A binder at this site had to cover exposed hydrophobic side chains while accommodating the polar and charged groups among them, on a surface built from helices, strands and loops. The target was a LysR family transcriptional regulator from Bacillota, possibly a single domain of it, and the binder was a nanobody. Nothing here was measured: every structure and outcome is a computed prediction.

Target sequence: MELNQLEYFRTLAQIQHFTQAAKELHITQPALSLSIAKLEDELGVSLFERQGRKVCLNRYGEIFLKRIETALIEIEKGKQELLEELNPV

Starting nanobody, numbered sequentially along the chain: QVQLVETGGGLVQPGGSLRLSCTASGFIDEDDNMTWYRQAPGKQRELVAVIDYSGIDTNYTDSVRGRFTISRDNTKNMVYLQMNSLKPEDTAVYYCNVFFGESWGQGTQVTVSS

Structure prediction before any mutation:
């Protein structure tokens, strides 16, 4: 499980469109698709379902997103604390 | 709705090659990547290769990278999977679909055995 997979998952969950999400992430659509597929394979469940042309979280995706949002915030806080140590005011 | 027909499977020796074809009919949106999946006996269906609508951008699962090539011909609504250097581990039923598509074709059997 890679940090980028979790960031891609969050972005796709927010935007709900592969083309738009890939554009925001500065990656190709196939790269985003493969990253999501690898994440789902590792978890053993699907996180998304198709609703027409939209891609929406399913129940498992909603559960996972709540935890991942917290985890990514904590990682970012850790990075900010290190930057403040290197550049004290 | 999208209808999918997979062909080109068969029995092949290790190290051999096969070319799979997928005829896709119905509406395909520019947001719809075309994918090849495979399902080995007793295993979950797994993504093998992905190609975008333009046919330029591709990606592959690690186990097939460098051996398989996905391509498409939008004038014929065809998607292809060129499989080289086949291994016994590649034995599966192969399916094509749009990504997150819920309708599946019958698939095409690929068997790699001596």
């Amino acid at each position: 499980m890679e940090l980028n997979q979790l960031e891609y998952f969050r972005t796709l969950a927010q935007i709900q469109h592969f083309t738009q999400a890939a554009k925001e992430l500065h990656i190709t659509q196939p790269a985003l698709s493969l990253s999501i597929a690898k994440l789902e394979d590792e978890l053993g469940v699907s996180l998304f379902e198709r609703q027409g042309r939209k891609v929406c979280l399913n129940r498992y995706g909603e559960i996972f997103l709540k935890r991942i949002e917290t985890a990514l915030i904590e990682i970012e806080k850790g990075k900010q604390e290190l930057l403040e140590e290197l550049n004290p005011v | 709705q999208v209808q999918l027909v997979e062909t080109g499977g068969g029995l092949v020796q290790p190290g051999g090659s096969l070319r799979l074809s997928c005829t896709a009919s119905g509406f395909i949106d520019e947001d719809d990547n075309m994918t090849w999946y495979r399902q080995a006996p007793g295993k979950q269906r797994e993504l093998v290769a992905v190609i975008d609508y333009s046919g330029i951008d591709t990606n592959y699962t690690d186990s097939v990278r460098g051996r398989f090539t996905i391509s498409r011909d939008n004038t014929k609504n065809m998607v292809y999977l060129q499989m080289n250097s086949l291994k016994p581990e590649d034995t599966a039923v192969y399916y094509c679909n749009v990504f997150f598509g819920e309708s599946w074709g019958q698939g095409t059997q690929v068997t790699v055995s001596s």

The first candidate carried D31N in CDR1, where the binder's Asp31 touched and hydrogen-bonded to the target's Thr19. Against the target, it was predicted to perform on a par with the starting design, which remained the incumbent. Asn31 kept the hydrogen bond, suggesting that this contact needed no negative charge.

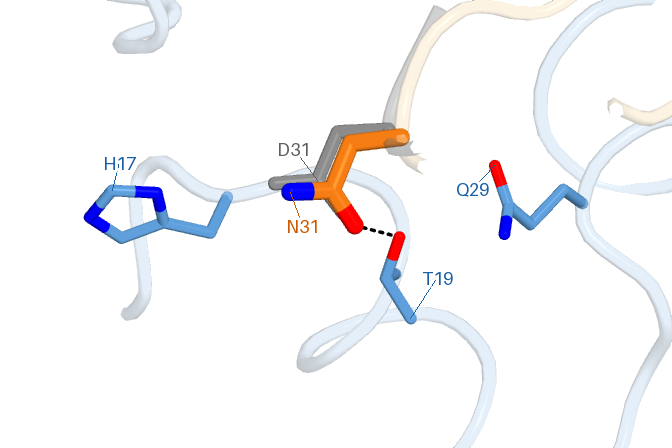
D31N beside target His17, Thr19 and Gln29, with the old side chain gray, the new one orange and target residues blue. Throughout, dashed lines are the polar contacts of just the one model drawn; the description keeps to bonds found in a majority of the models.

N33G removed a CDR1 side chain that lay against the target's Gln29 and hydrogen-bonded to its Ser33. The substitution was expected to strengthen the complex, and it was carried forward. Gly33 only grazed Gln29, while the binder's Asp31 now bonded to Thr19 through its backbone. Extra room or backbone freedom may have let the loop settle more favorably.

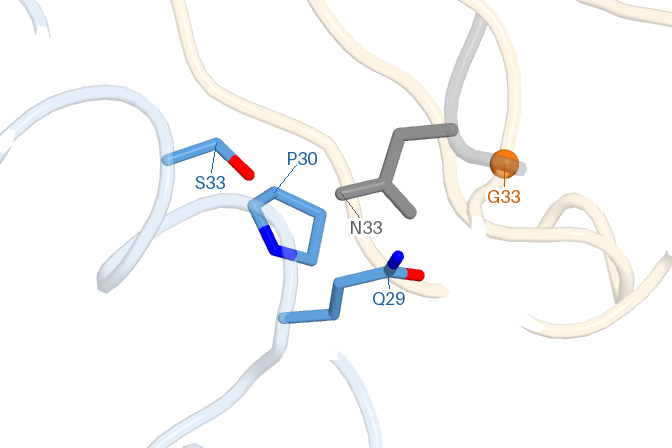
N33G with target Gln29, Pro30 and Ser33.

D31A shortened the aspartate, which in this incumbent contacted the target's His17, Thr19 and Gln29. With it swapped in, the nanobody was modelled to bind much like the incumbent, and Asp31 stayed. Alanine merely brushed Thr19 and Gln29, so the aspartate's hydrogen bonds probably offered little net gain over bonds to water.

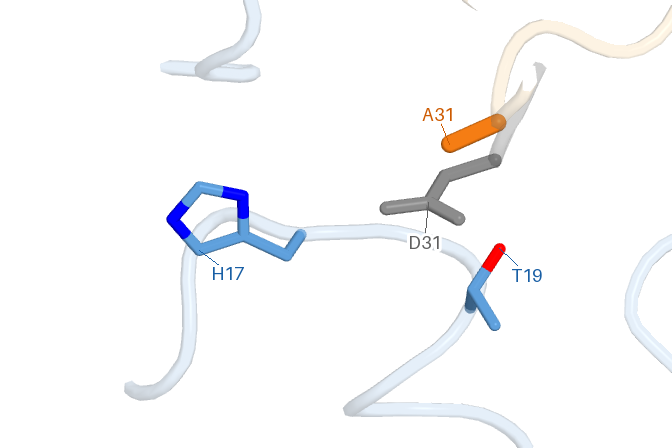
D31A with target His17 and Thr19.

F100Y added a hydroxyl to a CDR3 ring resting against the target's Phe18, Glu40, Phe48 and Val55. This form was predicted to outperform the incumbent and replaced it. Tyr100 preserved those contacts and added a hydrogen bond to Glu40, plausibly a better match for a hydrophobic patch bordered by a carboxylate.

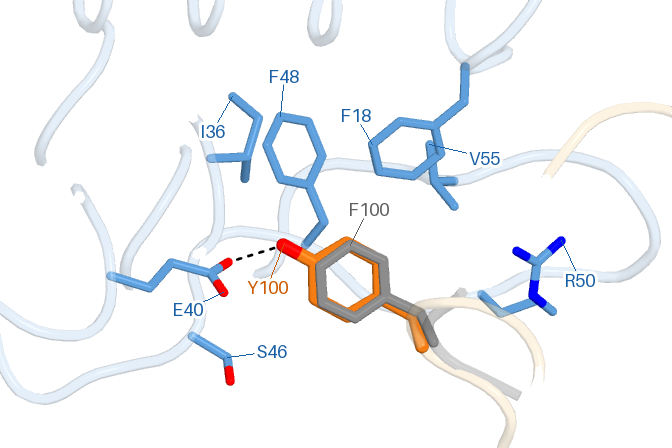
F100Y with target Phe18, Glu40, Phe48 and Val55.

G33R put a long, charged side chain where glycine had scarcely reached the target's Gln29. It was expected to weaken the complex greatly and was dropped. Arg33 met the target's Phe18 and Gln29 and hydrogen-bonded to its Ser33, but backbone hydrogen bonds from binder Asp31 to Thr19 and from binder Asp32 to Gln29 disappeared. Its bulk probably displaced CDR1.

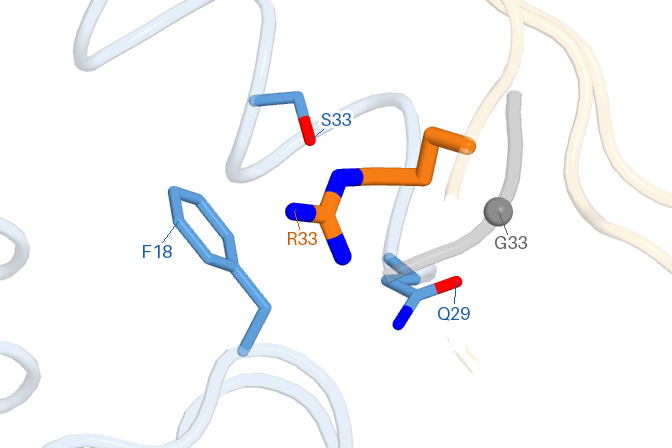
G33R with target Phe18, Gln29 and Ser33.

G33N restored the original residue in place of that same glycine, now alongside Tyr100. The result was a weaker predicted binder, so Gly33 stayed. Asparagine recovered its contacts with the target's Gln29 and Ser33 but cost the same backbone bonds as arginine. Even a modest neutral side chain seemed to disturb the loop.

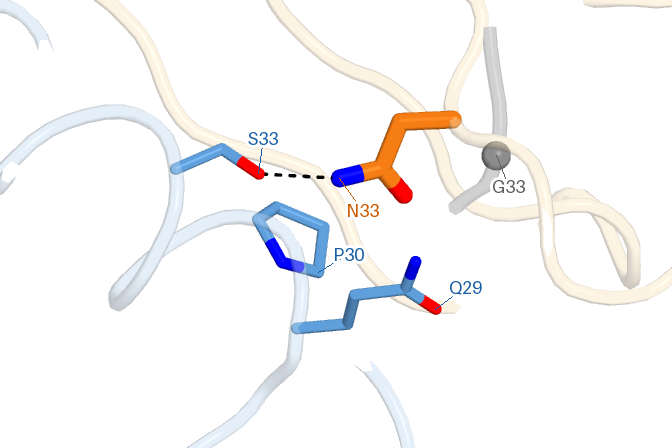
G33N with target Gln29, Pro30 and Ser33.

Y100S removed the ring that covered the target's Phe18, Phe48 and Val55 and bonded to Glu40. Its predicted performance matched that of the incumbent, which was retained. Serine made only glancing contact with target Phe48 and Arg50, while the binder's Phe99 reached Glu40. That neighbor may have compensated, but the contacts did not really explain why losing the ring cost so little.

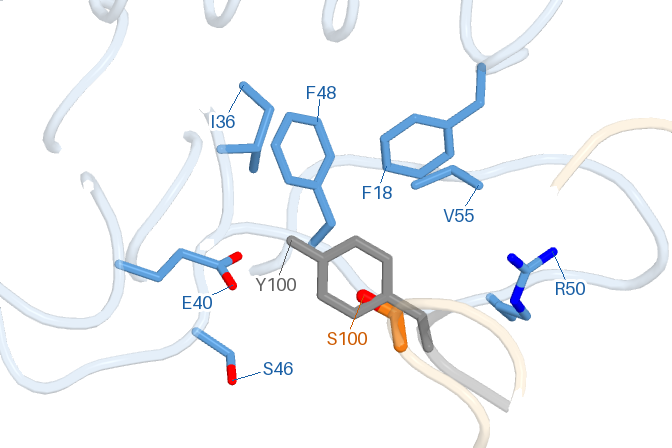
Y100S with target Phe18, Glu40, Phe48 and Arg50.

N59W enlarged a CDR2 residue that sat against the target's Pro30 and Leu34. It was expected to weaken the complex severely and was discarded. Trp59 kept only Leu34, and binder Leu47 and Val50 lost their contacts with target Ala37 and Ser33, respectively. The indole probably pushed this face of the nanobody off the helix.

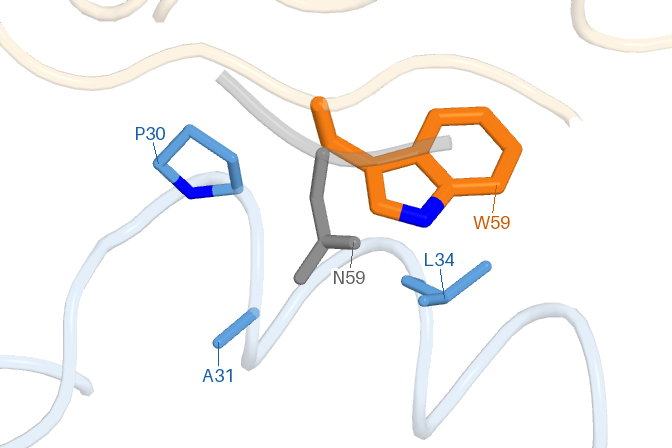
N59W with target Pro30, Ala31 and Leu34.

D32Y replaced a CDR1 aspartate that formed a salt bridge with the target's Arg50 and a backbone hydrogen bond with Gln29. Modelled binding ended up about level with the incumbent's, and Asp32 stayed. Tyrosine kept the backbone bond, leaned on target Phe18 and Arg50, and hydrogen-bonded to the backbone of Lys54. These gains may have offset losing both the salt bridge and the backbone bond from binder Phe99 to Arg50.

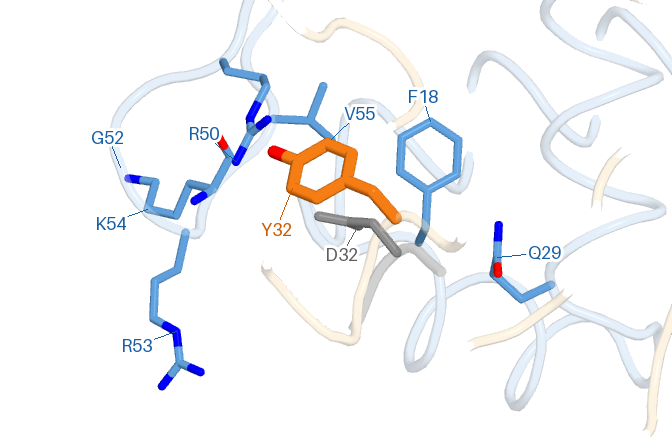
D32Y with target Phe18, Gln29, Arg50 and Lys54.

I28L changed a CDR1 residue with no persistent target contact. The candidate was predicted to do about as well as the incumbent and was not adopted. Leucine also stayed clear of the target, which probably left little to distinguish the isomers.

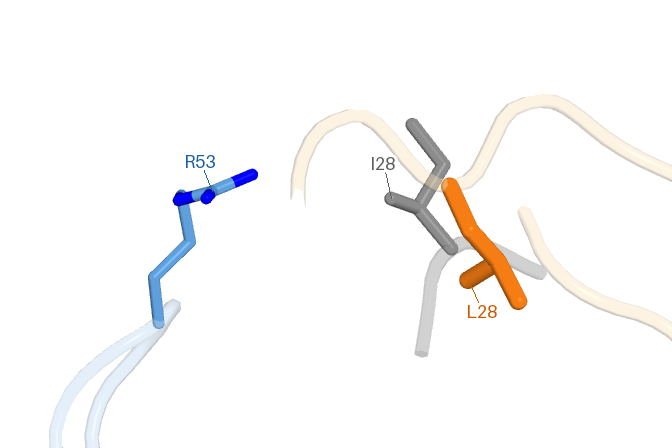
I28L with target Arg53.

V98Y introduced a ring in CDR3, where valine just brushed the target's Arg50. It was expected to leave the complex about as strong, and valine was kept. Tyrosine engaged Arg50 no more closely, suggesting a position at the margin of the interface.

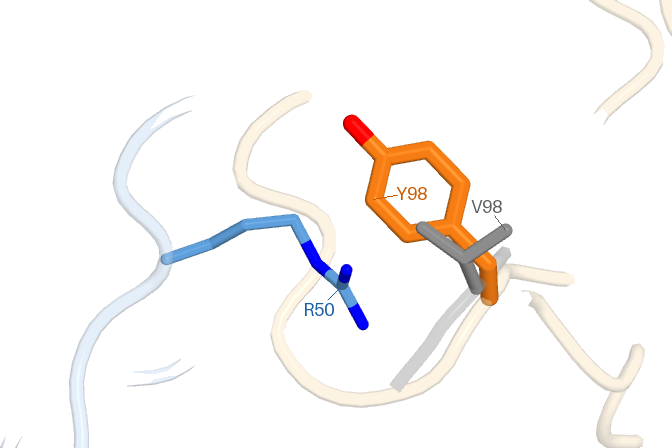
V98Y with target Arg50.

V98L lengthened the same lightly engaged valine. The nanobody came out with predicted binding like the incumbent's, so Val98 remained. Leucine did settle against the target's Arg50, but this peripheral contact apparently added little.

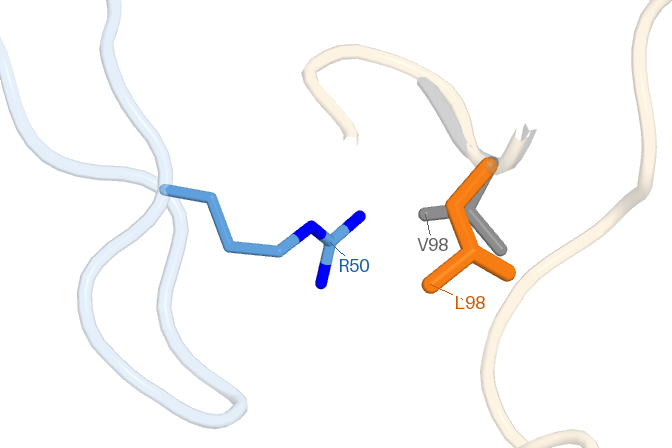
V98L with target Arg50.

Y100W put a larger ring in place of the tyrosine contacting the target's Phe18, Glu40, Phe48 and Val55. This form was predicted to perform worse than the incumbent and was set aside. Tryptophan kept those partners and the Glu40 hydrogen bond, and also reached target Leu12 and Ile36. However, the backbone bond from binder Asp32 to Gln29 was lost, so fitting the indole may have shifted the neighboring loop.

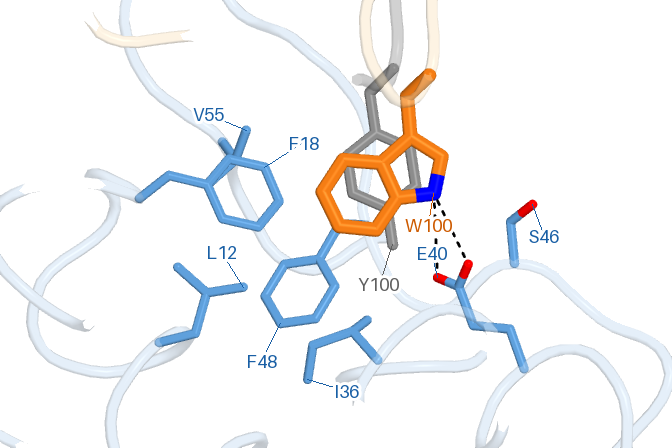
Y100W with target Leu12, Phe18, Ile36, Glu40, Phe48 and Val55.

G33L placed a hydrophobic side chain at the glycine skimming the target's Gln29. It was expected to weaken the complex and was not kept. Leu33 touched target Phe18, Gln29 and Pro30, yet the same CDR1 backbone bonds vanished as with arginine and asparagine. A loss shared by charged, polar and hydrophobic residues pointed to space or backbone geometry as the constraint.

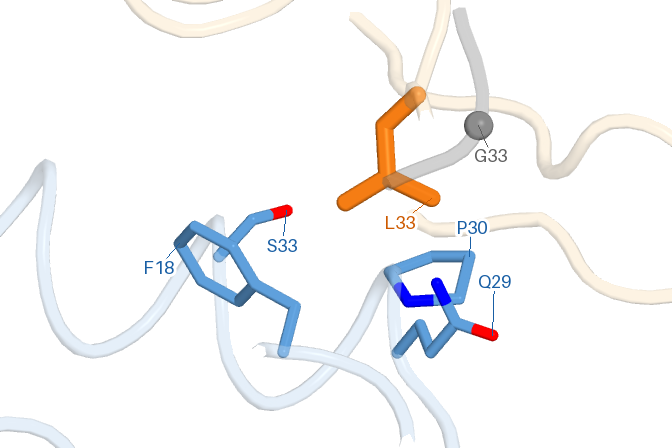
G33L with target Phe18, Gln29, Pro30 and Ser33.

F99M exchanged a CDR3 ring that contacted the target's Phe18 and Ala37, at a position whose backbone bonded to Arg50. The swap gave a stronger predicted binder, which became the incumbent. Met99 retained those interactions and also reached target Ser33 and Ile36, while binder Phe27 gained contact with Arg53. A flexible chain probably followed the helix surface better than a rigid ring.

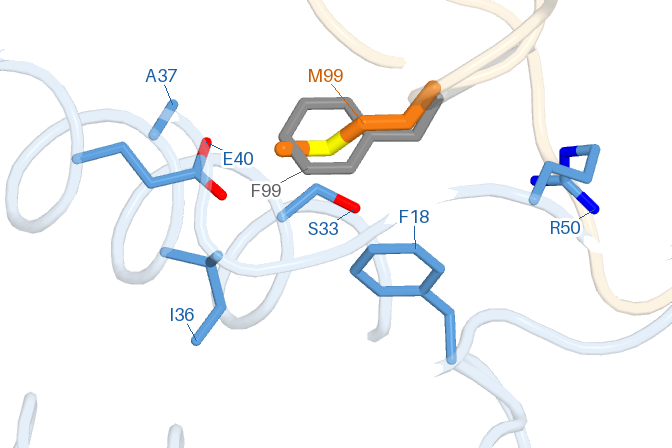
F99M with target Phe18, Ser33, Ile36, Ala37 and Arg50.

D52Y enlarged a CDR2 aspartate lying against the target's Pro30. This form was predicted to perform far worse than the incumbent, and Asp52 was retained. Tyrosine added contact with target Gln29 and a hydrogen bond to Ser33, but binder Asp31 lost its contact with His17 and its bonds to the backbone of Phe18 and Thr19. The ring probably crowded CDR1 out of position.

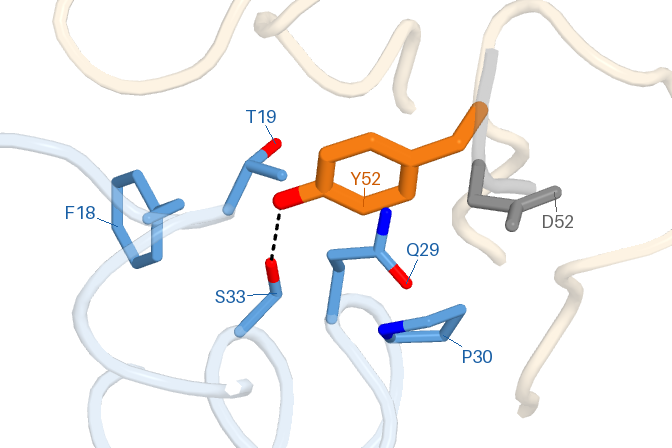
D52Y with target Phe18, Thr19, Gln29, Pro30 and Ser33.

The best design overall combined N33G, F100Y and F99M. It was predicted to bind far better than the starting nanobody, with a confidently modelled interface.

Final sequence: QVQLVETGGGLVQPGGSLRLSCTASGFIDEDDGMTWYRQAPGKQRELVAVIDYSGIDTNYTDSVRGRFTISRDNTKNMVYLQMNSLKPEDTAVYYCNVMYGESWGQGTQVTVSS

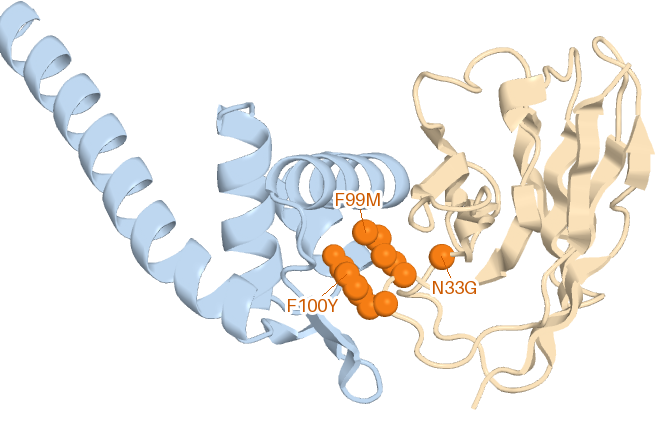
The final complex, with the target pale blue, the binder pale orange and side chains that differ from the start as orange spheres.

For this target, the predictions favored a close fit over added bulk. In CDR3, they preferred flexible, hydrophobic methionine at binder position 99, against target Phe18, Ser33, Ile36 and Ala37. At position 100 they favored tyrosine, covering Phe18, Phe48 and Val55 and bonding to Glu40, although serine did about as well. In CDR1, they favored glycine at 33, apparently leaving the loop free to meet target residues His17 through Gln20. Binder Asp32 paired with Arg50, but that charge was replaceable, and positions 28, 31 and 98 tolerated the substitutions tried.

Along the target helix, the favored design kept compact Asp52 and Asn59 against Pro30, supported by the binder's Leu47, Val50 and Asp57, which were never varied. The predictions argued against a side chain at 33, large aromatics at 52 or 59, and tryptophan at 100. Each of these made contacts of its own, but at the cost of hydrogen bonds between CDR1 and the target.